The starting design is a nanobody with no reliably modelled position on its target, the acyl carrier protein of a Betaproteobacteria bacterium. Every complex described here is a computed model, and every binding outcome is a prediction drawn from such models rather than a measurement.

Target sequence: MRIDADLPDLAVYDEIITIFVERLNVTVPSLDADLLASGVLDSLALVELLVQLEGRYGIQIALETLDFDDFRSVAAIAAFIARERANGAKVQPLQ

Starting design: DVQLQASGGGSVQAGGSLRLSCVASQNIENIYFMGWYRQVPGSQRERVALIFGGETSYAGSVEGRFTISRDNAKNSIYLQMNNLKPEDSAVYYCRAYSGGLYWGQGTQVTVSS

Structure prediction before any mutation:
Amino acid sequence: MRIDADLPDLAVYDEIITIFVERLNVTVPSLDADLLASGVLDSLALVELLVQLEGRYGIQIALETLDFDDFRSVAAIAAFIARERANGAKVQPLQ
Amino acid sequence: DVQLQASGGGSVQAGGSLRLSCVASQNIENIYFMGWYRQVPGSQRERVALIFGGETSYAGSVEGRFTISRDNAKNSIYLQMNNLKPEDSAVYYCRAYSGGLYWGQGTQVTVSS
């Protein structure tokens, strides 16, 4: 694993992109593209994304305390996942 | 639209080596997230190796044996596969992320014991 403390595992980036393309049928222009302002990640898509992330990483995401900035881009989502894994949340890698 | 063409598969004995190549139709200098996947019949495609900027990542089953690399001048990424095992037998695919996900055609790797 060659991830700095501030950089997520490349496998996490790849998994998030795959969810967007395959589950949400959404093209993501770049890892930093604003998914909220562009409307790509609307409320329904966000709920589906949260379900996929919870299932794949074994984490619990509390909607009442959700920081939407953590979901503004693919890069932000990847950083969020890395934080949850580093803080001792149970996260199940895909391999 | 990125078109990817994977090649270099073949048959080898266990312990042998192969080098896969993936050539892109567009300049890969602007495609920083690329990788290799593999699939055996009846199973889901699995992630083998990823390259992003100067960073690489490997599946645990291939770490230390496989090396992903890129050559921007040849518009290509490679997968050097050393100490091959029968469980490495699969169809190997390259993938690029560039505003969308683009897959190459598969190349068959067969490792006999």

Residues are numbered sequentially along each chain, not by an antibody scheme. All replacements are in the binder, and each round is compared with the working design, the best one so far.

## Round 1: position 52

Replacing Phe52 with Arg in CDR2 increases predicted affinity. The nanobody now takes a defined position, with Arg52 against target Leu10, presumably through the hydrocarbon part of its side chain. With no earlier pose to compare, the cause of the gain is uncertain. Arg52 enters the working design.

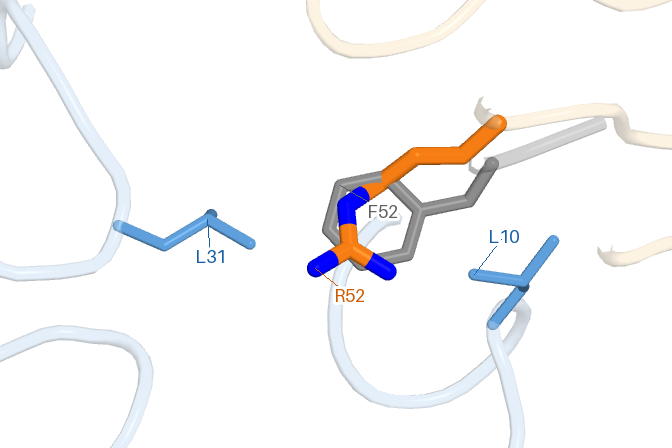
Phe52 to Arg beside target Leu10 and Leu31, with the old side chain gray, the new one orange and target residues blue. Each close-up shows one of several predicted models, with close polar atoms joined by dashes; some don't hold up in repeat predictions, and the text doesn't count them.

## Round 2: positions 32 and 55

Tyr32 to Asn in CDR1, with Glu55 to Trp in CDR2, is disfavored by the calculation. Tyr32 rests on target Ser30 and Leu31, whereas Asn only grazes target Pro29 and Ser30. Trp55 reaches beyond target Leu10 to Pro8, Asp9 and Tyr13, but binder Ser57 loses its Leu10 contact. Either replacement could be responsible, and neither is kept.

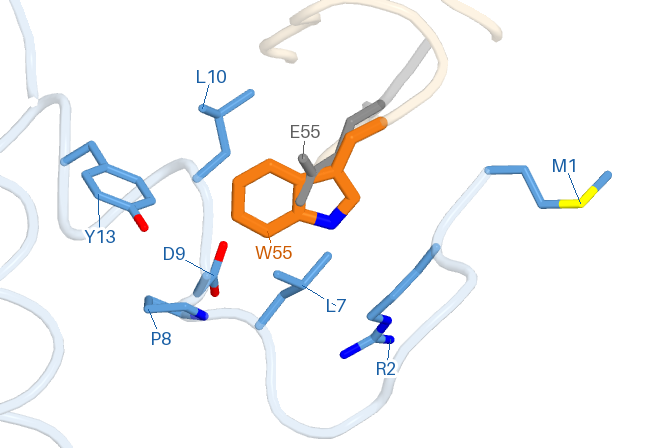
Glu55 to Trp, with target Pro8, Asp9, Leu10 and Tyr13.

## Round 3: positions 33, 56 and 97

With Phe33 to Leu in CDR1, Thr56 to Gly in CDR2 and Tyr97 to Lys in CDR3, predicted affinity decreases sharply. Beforehand, Phe33 covers target Leu10, Tyr13 and Ile17, and Thr56 brushes that leucine. Tyr97 lies on target Ile17 and hydrogen-bonds to the Val28 backbone. The variant has no dependable pose. A charged lysine may suit this nonpolar patch poorly, but the three effects cannot be separated.

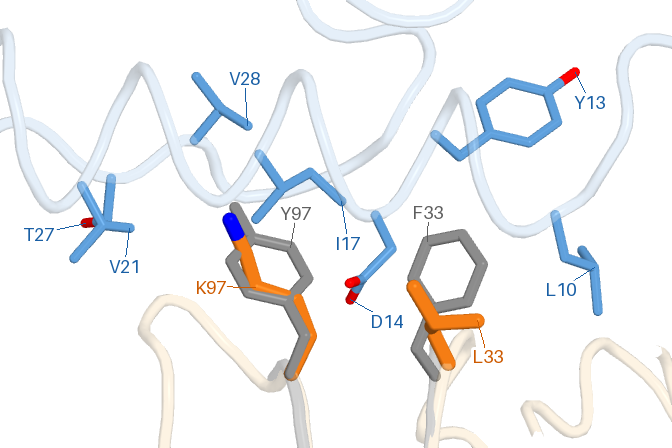
Tyr97 to Lys and Phe33 to Leu, overlaid on the earlier pose near target Leu10, Tyr13, Ile17 and Val28.

## Round 4: position 33

Phe33 to Leu alone leaves predicted affinity about the same. Leucine trades the ring's contacts with target Leu10, Tyr13 and Ile17 for packing against target Asp14. By itself, then, this replacement does not account for round 3. The working design retains Phe33.

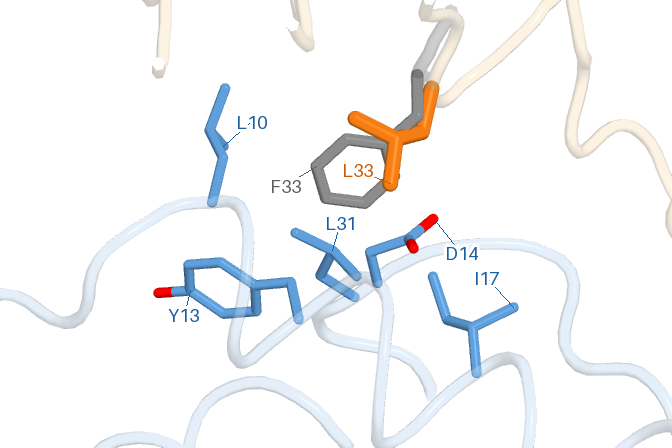
Phe33 to Leu among target Leu10, Tyr13, Asp14 and Ile17.

## Round 5: positions 52 and 55

Arg52 to Met together with Glu55 to Arg is favored by the calculation. Met52 keeps the contact with target Leu10 and adds Leu31, a natural setting for a flexible nonpolar chain. Where Glu55 meets only target Leu10, Arg55 also lies against Leu7 and hydrogen-bonds to the Pro8 backbone. Its positive charge may also suit this acidic target. Both replacements are carried forward.

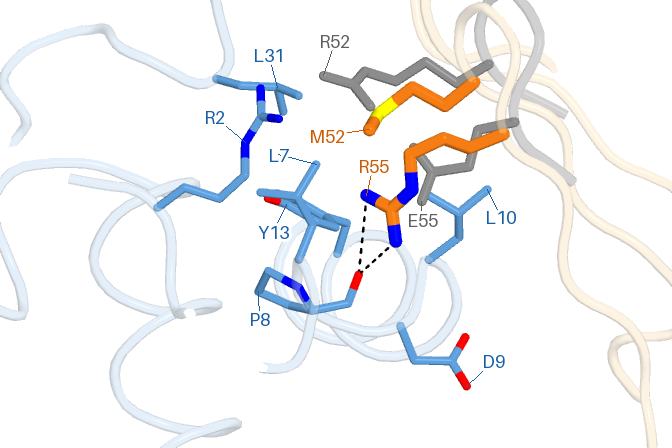
Glu55 to Arg and Arg52 to Met, with target Leu7, Pro8, Leu10 and Leu31.

## Round 6: positions 51 and 57

Ile51 to Asp and Ser57 to Asp, both in CDR2, are strongly disfavored as a pair. Position 51 hardly reaches target Leu10 in either form. Asp57 still rests on that leucine, but serine's hydrogen bond to target Asp9 gives way to two neighboring negative charges. Binder Leu50 also loses contact with target Asp14. Repulsion is a likely contributor, though Asp51 could also unsettle the nanobody itself.

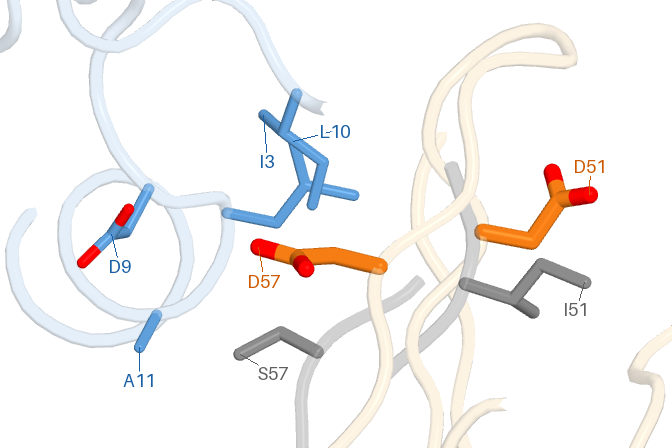
Ser57 to Asp and Ile51 to Asp near target Asp9, Leu10 and Ala11.

## Round 7: position 101

Leu101 to Ile in CDR3 makes no appreciable difference to predicted affinity. Isoleucine preserves the packing on target Val21 and adds Thr18, so an extra contact need not bring a gain. Leu101 stays.

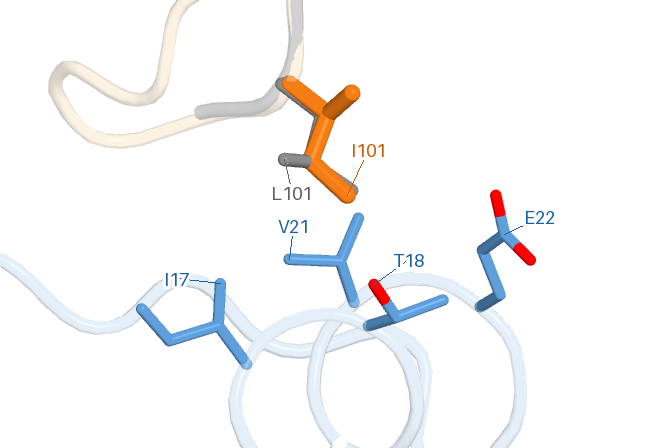
Leu101 to Ile beside target Ile17, Thr18, Val21 and Glu22.

## Round 8: position 97

Tyr97 to Asp causes a large decrease in predicted affinity. Tyrosine sits against target Ile17 and Val28 and hydrogen-bonds to the latter's backbone, while the aspartate variant cannot be placed reliably. This single replacement suggests that the site needs a large nonpolar surface and tolerates charge poorly, consistent with round 3.

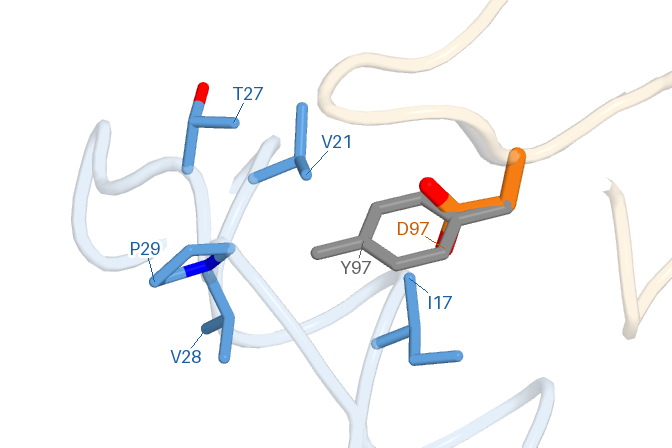
Tyr97 to Asp, overlaid on the earlier pose near target Ile17, Val21 and Val28.

## Round 9: positions 55 and 95

Arg55 to Glu, combined with Arg95 to Ala in CDR3, is heavily disfavored by the calculation. In the working design, Arg55 engages target Leu7, Pro8 and Leu10, while Arg95 forms a salt bridge with target Asp14 and a hydrogen bond to Thr18. The variant finds no settled position, plausibly because it gives up these interactions and becomes more negative against an acidic surface.

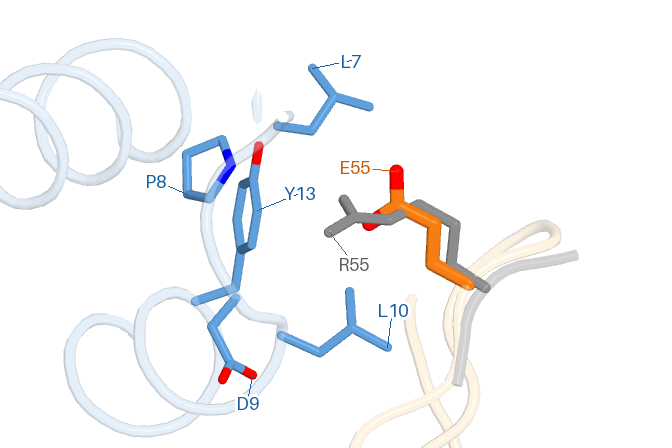
Arg55 to Glu, overlaid on the earlier pose near target Leu7, Pro8, Asp9 and Leu10.

## Round 10: position 55

When Arg55 changes to Leu, predicted affinity decreases. Leucine retains target Leu10 but loses Leu7 and the hydrogen bond to the Pro8 backbone. Binder Ser57 also loses its bond to target Asp9. Arginine's reach and hydrogen-bond donors appear to offer more here than nonpolar packing alone.

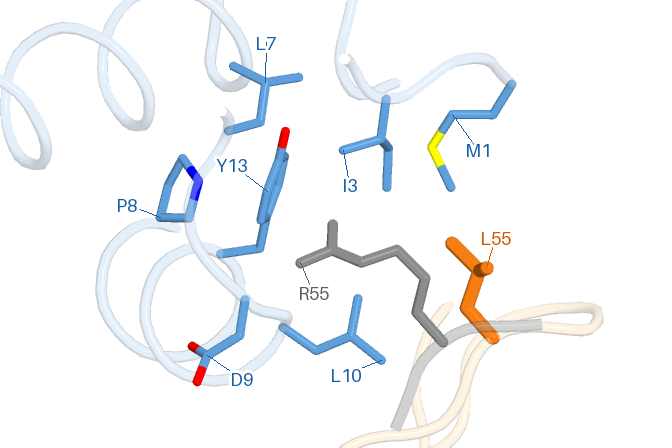
Arg55 to Leu, with target Leu7, Pro8, Asp9 and Leu10.

## Round 11: positions 55 and 100

Arg55 to Glu, now with Gly100 to Asn in CDR3, is disfavored. Glu55 keeps only target Leu10, while Asn100 settles against target Thr27, which glycine scarcely reaches. The setback is milder than in round 9, hinting that Arg95 matters, although no variant changes that residue alone.

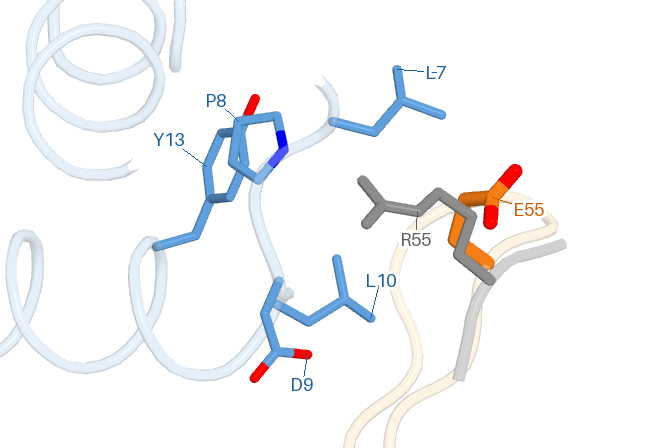
Arg55 to Glu beside target Leu7, Pro8, Asp9 and Leu10.

## Round 12: position 57

Ser57 to Asn lowers predicted affinity. Both side chains hydrogen-bond to target Asp9 and lie against Leu10, so the contacts do not explain the difference. The working design is still that of round 5.

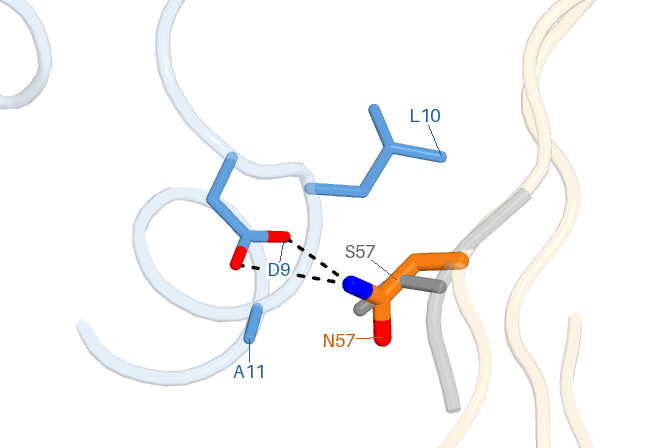
Ser57 to Asn, with target Asp9, Leu10 and Ala11.

## Round 13: positions 33 and 100

Phe33 to Leu is paired with Gly100 to Thr, and predicted affinity increases. Phe33 here contacts target Leu10, Tyr13, Asp14 and Ile17, of which leucine keeps Tyr13 and Asp14. Thr100 grazes target Val21 as well as Thr27, and neighboring binder Gly99 gains a backbone-to-backbone hydrogen bond with target Val28. Threonine is less flexible than glycine and may steady the loop, but it is not tested alone. Both replacements join the working design.

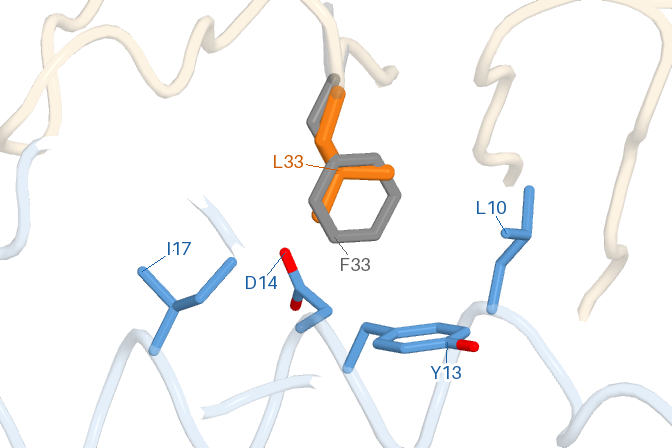
Phe33 to Leu, with target Leu10, Tyr13, Asp14 and Ile17.

## Round 14: positions 32, 97 and 101

Tyr32 to Gly, Tyr97 to Phe and Leu101 to Ile are jointly favored by the calculation. Gly32 gives up the contact with target Ser30. Phe97, lacking the hydroxyl, loses the hydrogen bond to target Val28 but packs against Leu31 as well as Ile17 and Val28. Position 101 stays on target Ile17 and Val21, and binder Leu33 gains target Leu10. Better nonpolar packing may outweigh the losses, though no one replacement can take the credit. All three are kept.

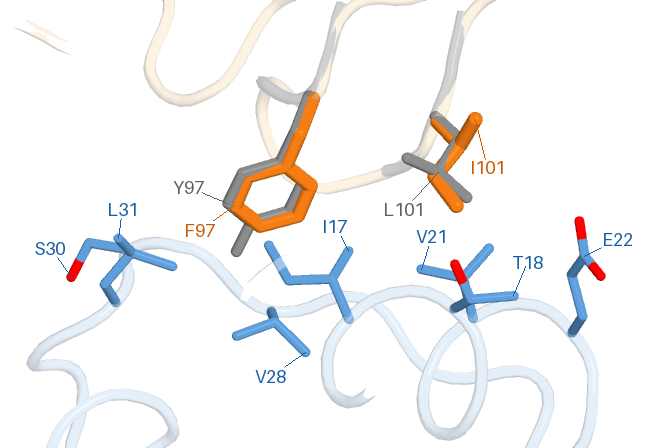
Tyr97 to Phe and Leu101 to Ile among target Ile17, Val21, Val28 and Leu31.

## Round 15: positions 32 and 98

With Gly32 to Pro in CDR1 and Ser98 to Leu in CDR3, predicted affinity is essentially unchanged. Neither position touches the target consistently, before or after. Binder Leu33 loses target Leu10 and Tyr13 at no evident net cost. The pair is not adopted.

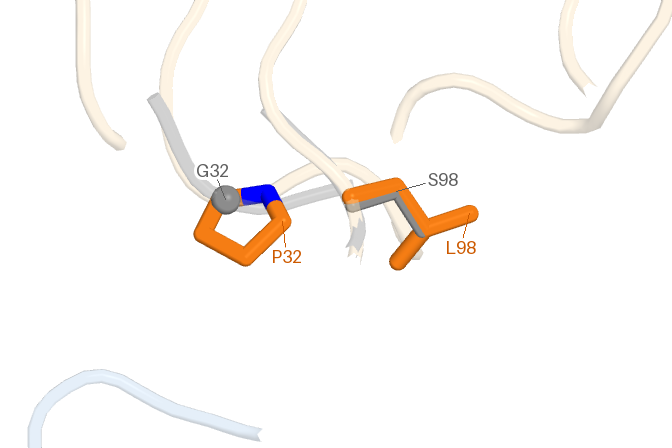
Gly32 to Pro and Ser98 to Leu, with no target residue near enough to draw.

## Round 16: positions 33 and 100

Leu33 to Phe and Thr100 to Gly restore the original residues, and predicted affinity decreases greatly. Phe33 keeps target Tyr13 and Asp14 but exchanges Leu10 for Ile17. Gly100 skims target Val21 and Thr27, where threonine skims only Val21. These small shifts do not explain so large a loss, but the direction agrees with round 13. Leu33 and Thr100 remain.

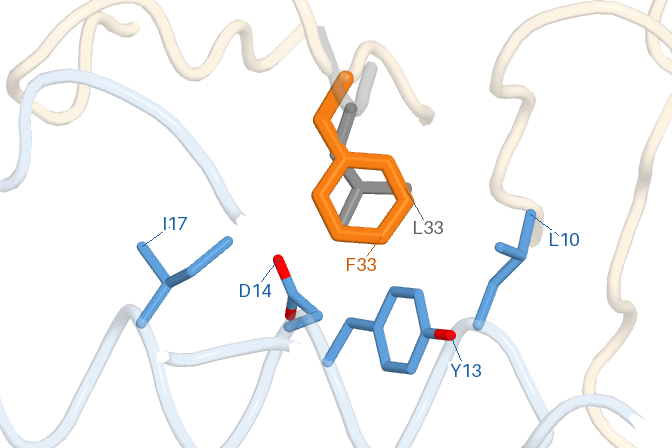
Leu33 to Phe beside target Leu10, Tyr13, Asp14 and Ile17.

## The resulting design

The best design is that of round 14, with a confidently modelled interface and far higher predicted affinity than the start. Its changed residues are Gly32, Leu33, Met52, Arg55, Phe97, Thr100 and Ile101.

Final design: DVQLQASGGGSVQAGGSLRLSCVASQNIENIGLMGWYRQVPGSQRERVALIMGGRTSYAGSVEGRFTISRDNAKNSIYLQMNNLKPEDSAVYYCRAFSGTIYWGQGTQVTVSS

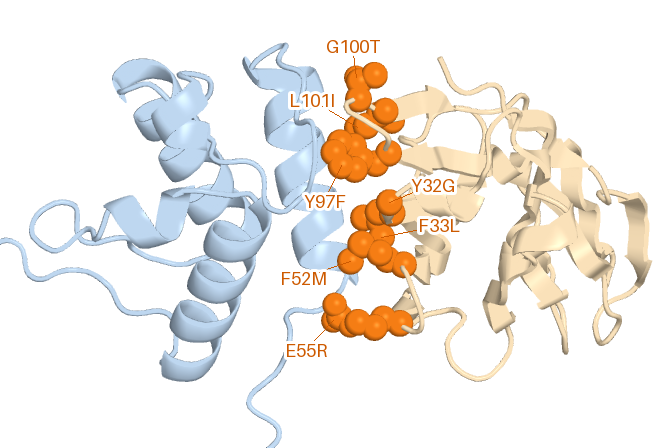
The whole final complex, with the target pale blue, the binder pale orange and side chains that differ from the start as orange spheres.

The predictions favor a binder that covers the target's nonpolar helical face and the adjoining loop. Binder Leu33, Leu50 and Met52 gather around target Leu10, while binder Phe97 and Ile101 between them cover target Ile17, Val21, Val28 and Leu31. Position 97 does best with an aromatic ring, position 101 accepts leucine or isoleucine, and Leu33 is favored in partnership with Thr100.

Around this patch, the favored design meets the target's acids with positive charges and hydrogen-bond donors. Binder Arg95 and framework Tyr37 engage target Asp14, and framework Arg47 pairs with target Glu15, though none is tested individually. Binder Ser57 bonds to target Asp9, while binder Arg55 and Gly99 hold the target backbone at Pro8 and Val28.

The calculations disfavor aspartate at 97, leucine at 55 and even the modest change to asparagine at 57. They also disfavor the combinations that remove Arg95, put lysine at 97 or add acidic side chains to CDR2, near the target's own negative charge.